Fitting a Minibinder to a Putative Pre-16S rRNA Nuclease

A surface that mixes hydrocarbon side chains with exposed polar groups poses a double problem: a binder must cover the former without leaving the latter short of hydrogen bonds. The site considered here, on a putative pre-16S rRNA nuclease from a Chloroflexota bacterium, spreads both kinds of group across strands, helices and loops.

The target sequence is: MALDLGERRIGLAVSGPGSLVLPSGHLLRSKLNEDVQQVLTVARDKSVEGFVVGIPYSLDGAEGVQAKRALGFVKSLEKHTDLPVFSMDERFTSVEAEGLLREAGHQPSRQKGTVDETAAMLILQRFLEQQGE

The starting binder, 71 residues long, is: NFMIRKTKRKLKRVHKIIWKLNLYIMVQEDKGMEGSIKYKTLKALLKMFLDKDMRIYKILQRLEAEARANQ

Backbone model:
Amino acid sequence: MALDLGERRIGLAVSGPGSLVLPSGHLLRSKLNEDVQQVLTVARDKSVEGFVVGIPYSLDGAEGVQAKRALGFVKSLEKHTDLPVFSMDERFTSVEAEGLLREAGHQPSRQKGTVDETAAMLILQRFLEQQGE
Amino acid sequence: NFMIRKTKRKLKRVHKIIWKLNLYIMVQEDKGMEGSIKYKTLKALLKMFLDKDMRIYKILQRLEAEARANQ
């Protein structure tokens, strides 16, 4: 399961048979522990085998405040599951997600989490490509 | 193995179609168009291609198992 950690939402994507990438909606953010528990609930319901979390590094590759918060989420998630947890660089996925949605005929609304969900799909696709898919 | 590669190419084509259908569906949902004929048609097409994906995947699993047994 791939996670796009936004300020208001967590975008979700899951893999299907043969490494098929599927959108899986979004979660509304609250406190860290509640967010982790919601993610684990969806992961159980979808029978996922692991997690990949996008890390919003600064454009120069440094760990800014949001990147450190995302790495803190990774640590908390690792503590609450035996499933493998990976991290991936997501510096450009939101821009790419907006572009893909625009090509599909719409200017995306940040209010509905569609960009976050599309960004999670891109994170998962990129992760699976790196795994030799 | 030629048949394994051919089947993987079919699966990737179906994955690309499913990817695009999901983007179009998400755009319709963002516009609030869940009641439209276009939305219902897209959902029906998605179902058809998800079923096709499963059939191709099962064929691939069978071919890969046969290749291992011939080692």

All structures and binding effects described here are computed, and none is measured. Substitutions are always in the binder, and each variant is made from the best design so far.

The first variant combines V27L and D30T in helix 1. V27 rests against target A104 and H106, while D30 hydrogen-bonds to target H106 and T114 and has a backbone hydrogen bond with K112. The model expects binding to fall sharply. It finds no reliable bound arrangement, and either substitution could be responsible.

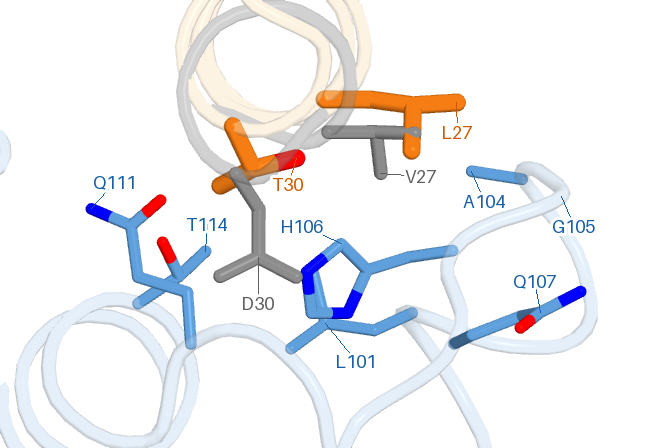
V27L and D30T near target A104, H106 and T114, with old side chains gray, new ones orange and target residues blue. These views use one predicted model apiece and draw its polar contacts as dashes; the text follows the consensus of the predictions, so the two can differ.

V27T alone alters the valine that meets target A104 and H106. In predicted binding, this is a step backward from the starting design. T27 keeps the H106 contact but loses A104. Threonine is about the size of valine, so its hydroxyl probably suits this spot less well than a methyl group.

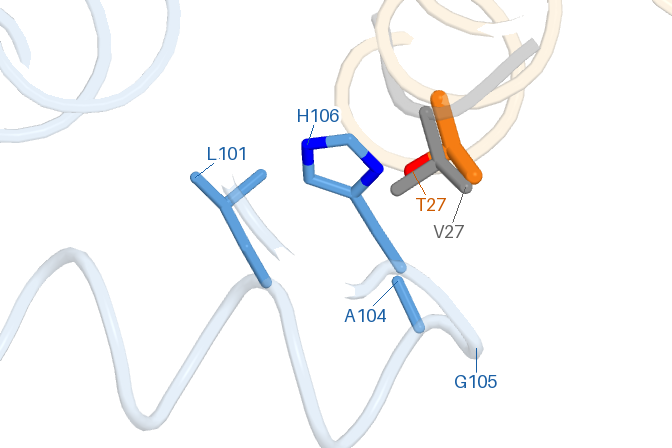
V27T beside target A104 and H106.

D53Q replaces a helix 2 aspartate that only grazes target P17 and L20. The prediction is much poorer binding. No dependable complex emerges, and the aspartate's faint contacts do not explain the loss.

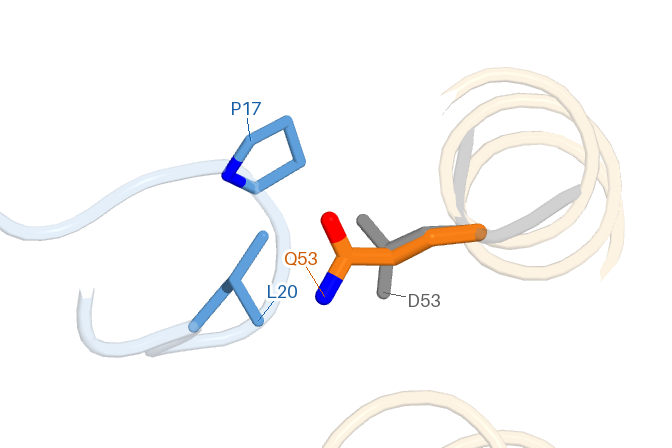
D53Q, overlaid on the earlier design's pose, near target P17 and L20.

I18F and M54L change residues lying against target L20 and P17, respectively. Between this variant and the starting design, neither is predicted to be the better binder. F18 reaches target L22 as well as L20, L54 keeps P17, and binder D53 settles against L20. Both positions appear to tolerate another hydrophobic side chain, though the added contact brings no evident gain.

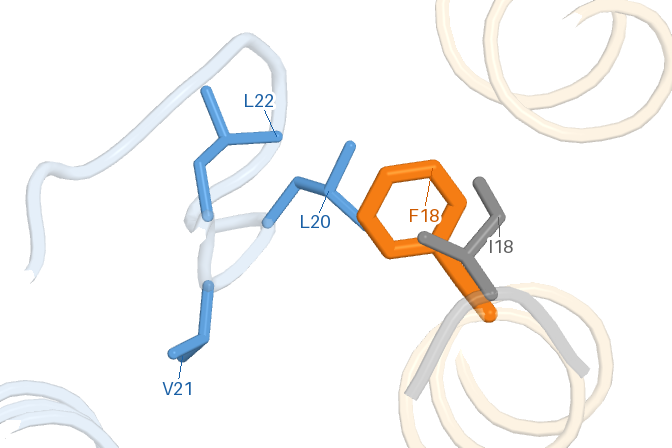
I18F beside target L20 and L22.

The next variant pairs D30T, at the aspartate bonded to target H106, T114 and K112, with Y57F, at the tyrosine covering target P17 and G18. It is predicted to underperform the starting design. F57 preserves the ring's contacts, whereas T30 touches H106 and T114 without hydrogen bonding. The lost bonds are the likelier cause, although neither substitution is tested alone.

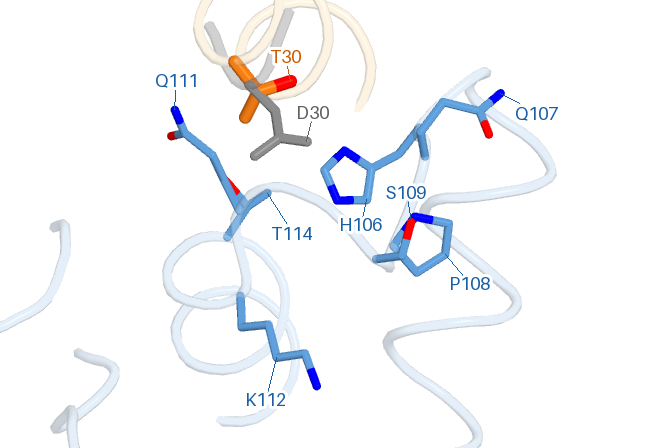
D30T among target H106, K112 and T114.

K31R exchanges a lysine that hydrogen-bonds to the backbone of target G105. The model expects binding to hold. Arginine makes the same bond, suggesting that either long, positively charged donor serves. The starting design remains the best so far.

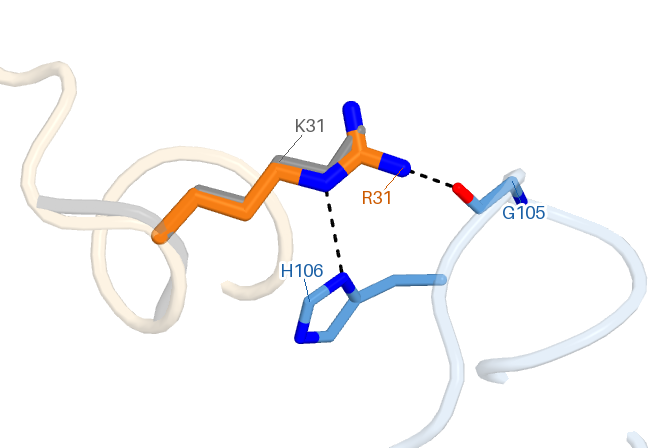
K31R near target G105 and H106.

L23F alters a leucine that brushes target L100, L101, A104 and T118, and D30K reverses the charge beside target H106 and T114. The pair is a large step backward in predicted binding. The variant cannot be placed with confidence; crowding at position 23 and the loss of the aspartate's bonds are both plausible causes.

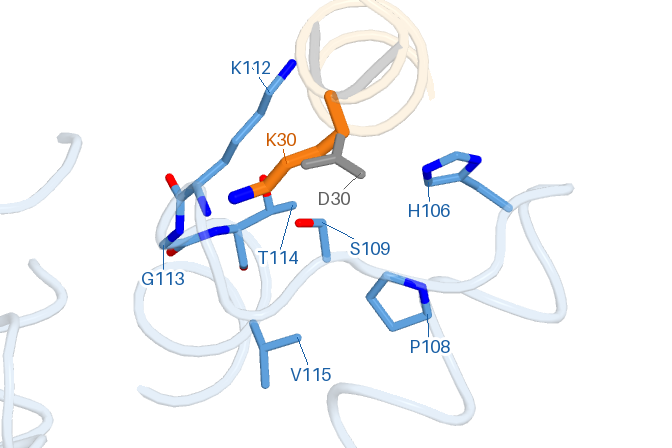
D30K, overlaid on the earlier design's pose, near target H106, K112 and T114.

Y24L and D30I replace the ring resting on target A104 and the aspartate bonded to target H106 and T114. The computed result is far poorer binding. There is no trustworthy complex to inspect, but isoleucine's side chain cannot hydrogen-bond, which may contribute.

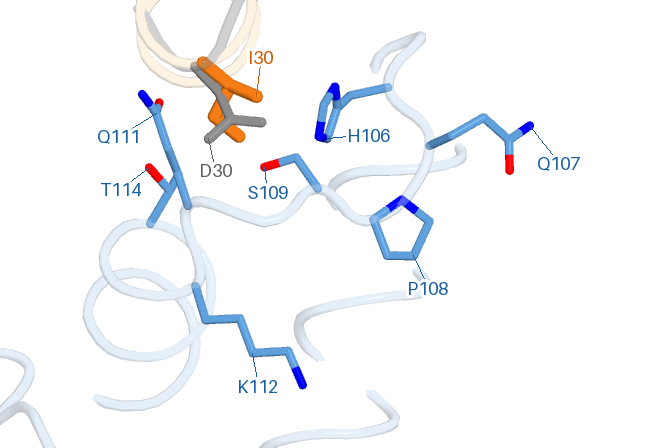
D30I near target H106, K112 and T114.

I18V shortens a side chain touching target L20, while N22F enlarges one touching target P23. Of the two designs, the starting one is predicted to bind much better. The variant has no well-defined placement. Perhaps the ring does not fit beside P23, or valine covers too little of L20.

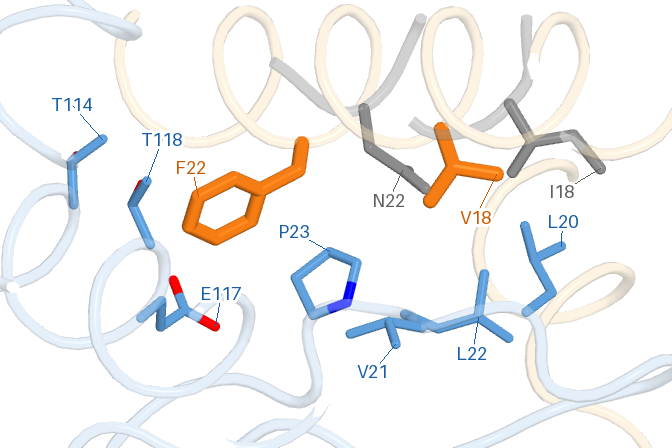
I18V and N22F along target L20, L22 and P23.

L23H and L50I change two lightly engaged leucines, the first near target L100, L101, A104 and T118, the second near target L20 and L22. This variant is expected to fall far short of the starting design. No convincing complex is found. Histidine may be too polar or bulky for its mostly nonpolar surroundings, though L50I could also matter.

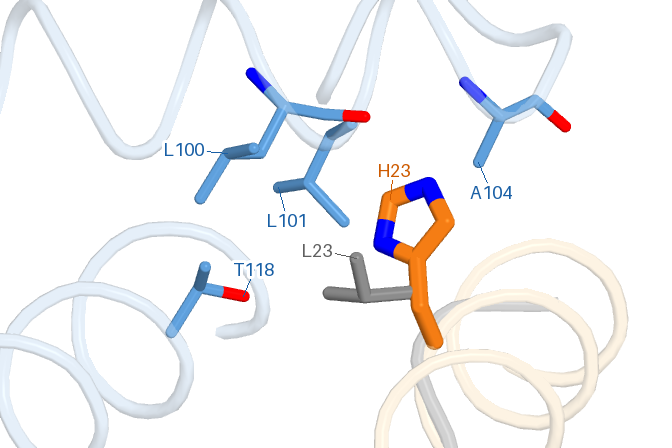
L23H, overlaid on the earlier design's pose, near target L100, L101 and T118.

H15R replaces a histidine lying on target L20, and D30N removes the charge beside target H106 and T114. The model expects binding to fall. R15 keeps L20 and adds hydrogen bonds to the target backbone at P17 and G18. N30 still bonds to H106, but no longer to T114 or K112, a loss that may outweigh the additions.

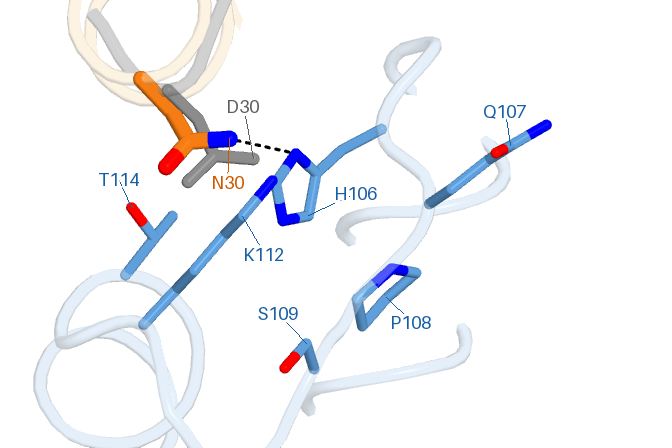
D30N beside target H106, K112 and T114.

L23N makes the leucine near target L100 and T118 polar, and Y57V removes the ring over target P17 and G18. In modelled binding, the pair is a major setback. With no reliable bound structure, the loss of nonpolar surface at two sites is only a possible explanation.

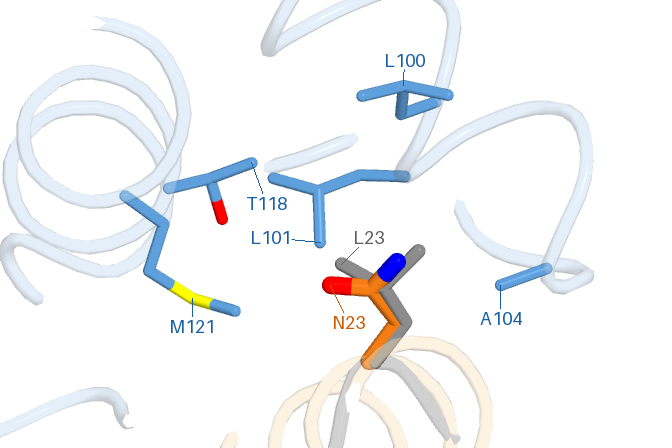
L23N, overlaid on the earlier design's pose, near target L100, A104 and T118.

W19F comes next, together with D53Q. W19 sits against target V21, M121, L122 and Q125, while D53 skims target P17 and L20. The prediction is improved binding, and both substitutions are carried forward. F19 retains V21, M121 and L122, and binder L23 now presses against target L100 and T118. Q53 contacts L20 and hydrogen-bonds to the P17 backbone.

Because D53Q alone is predicted to be very harmful, its effect appears to depend on context. The smaller ring may let the binder seat itself so that glutamine can reach its partner, but W19F is never tested separately.

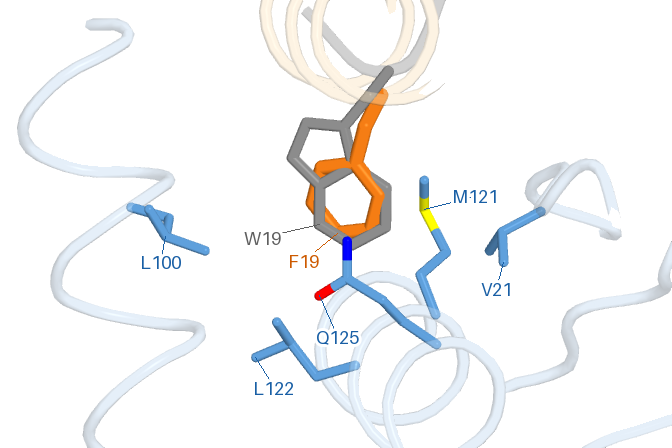
W19F among target V21, M121, L122 and Q125.

On this new background, K8N changes a lysine with no lasting target contact, and K31M changes the one bonded to target G105. Of the two designs, the best so far is the better predicted binder. N8 remains unengaged, and M31 only grazes G105. Methionine has similar reach to lysine but no side-chain donor, so the missing bond is the likely cause.

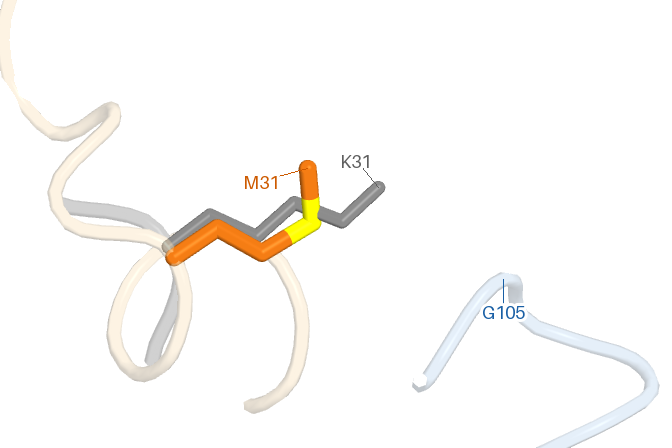
K31M beside target G105.

Y24H swaps the ring on target A104, and K52L replaces a helix 2 lysine that has no consistent target contact. The variant is predicted to outperform the best design so far, and both substitutions are kept. H24 still rests on A104 and L52 gains no partner on the target, so the contacts neither explain the gain nor assign it to one substitution.

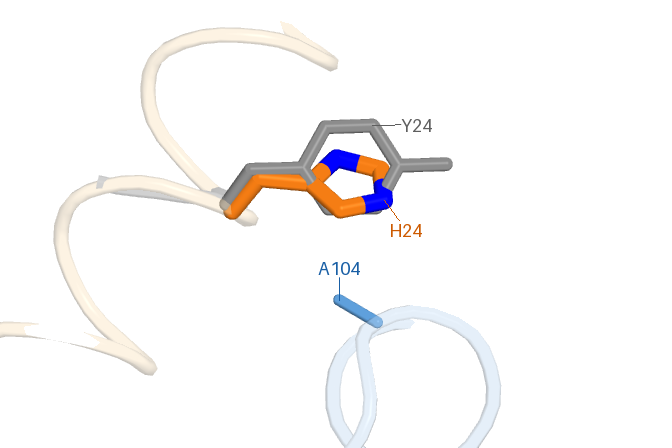
Y24H beside target A104.

H15N changes only the histidine lying against target L20. The model expects binding to rise, and the substitution is retained. N15 keeps L20 and hydrogen-bonds to the backbone of target G18. Binder L11 now meets G18 too, and D30 recovers the backbone hydrogen bond with target K112 seen in the starting design. The compact amide probably satisfies the target backbone while allowing a closer fit.

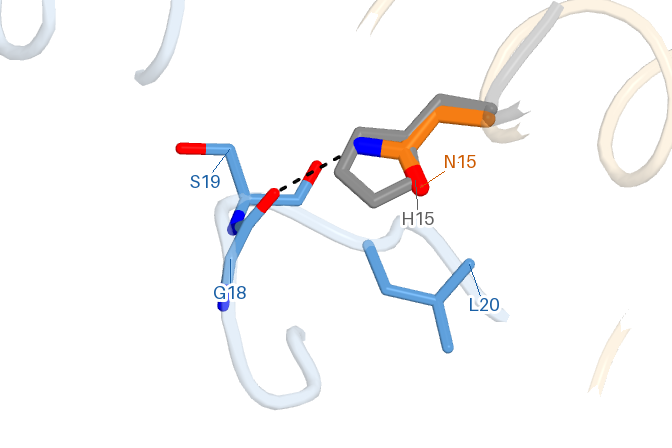
H15N near target G18, S19 and L20.

The best design overall carries H15N, W19F, Y24H, K52L and D53Q, and is predicted to bind far better than the starting design, with a confidently modelled interface.

Its sequence is: NFMIRKTKRKLKRVNKIIFKLNLHIMVQEDKGMEGSIKYKTLKALLKMFLDLQMRIYKILQRLEAEARANQ

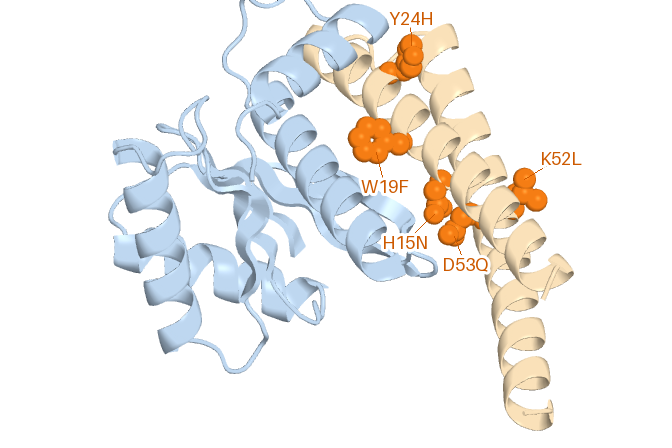
The final complex, with the target pale blue, the binder pale orange and the side chains that differ from the start as orange spheres.

Against this target, the predictions favor a nonpolar center supplied by binder helix 1. F19 meets target V21, M121 and L122, L23 meets L100 and T118, M26 meets P23 and M121, and V27 meets A104 and H106. Either isoleucine or phenylalanine at binder position 18 can cover target L20. From helix 2, M54 and Y57 cover target P17. Histidine at binder position 24 and leucine at 52 are favored as a pair, for reasons that remain unclear.

Around that center, the predictions favor well-placed hydrogen bonds: binder N15 to target G18, lysine or arginine at 31 to G105, D30 to H106, T114 and K112, and Q53 to P17 when F19 accompanies it. They argue against threonine at 27 and against D53Q alone. Every variant that replaces D30 or L23 also fares worse, as do those with a ring at 22, valine at 57 or no donor at 31. These changes are best avoided, with the caution that each is seen only alongside a second substitution.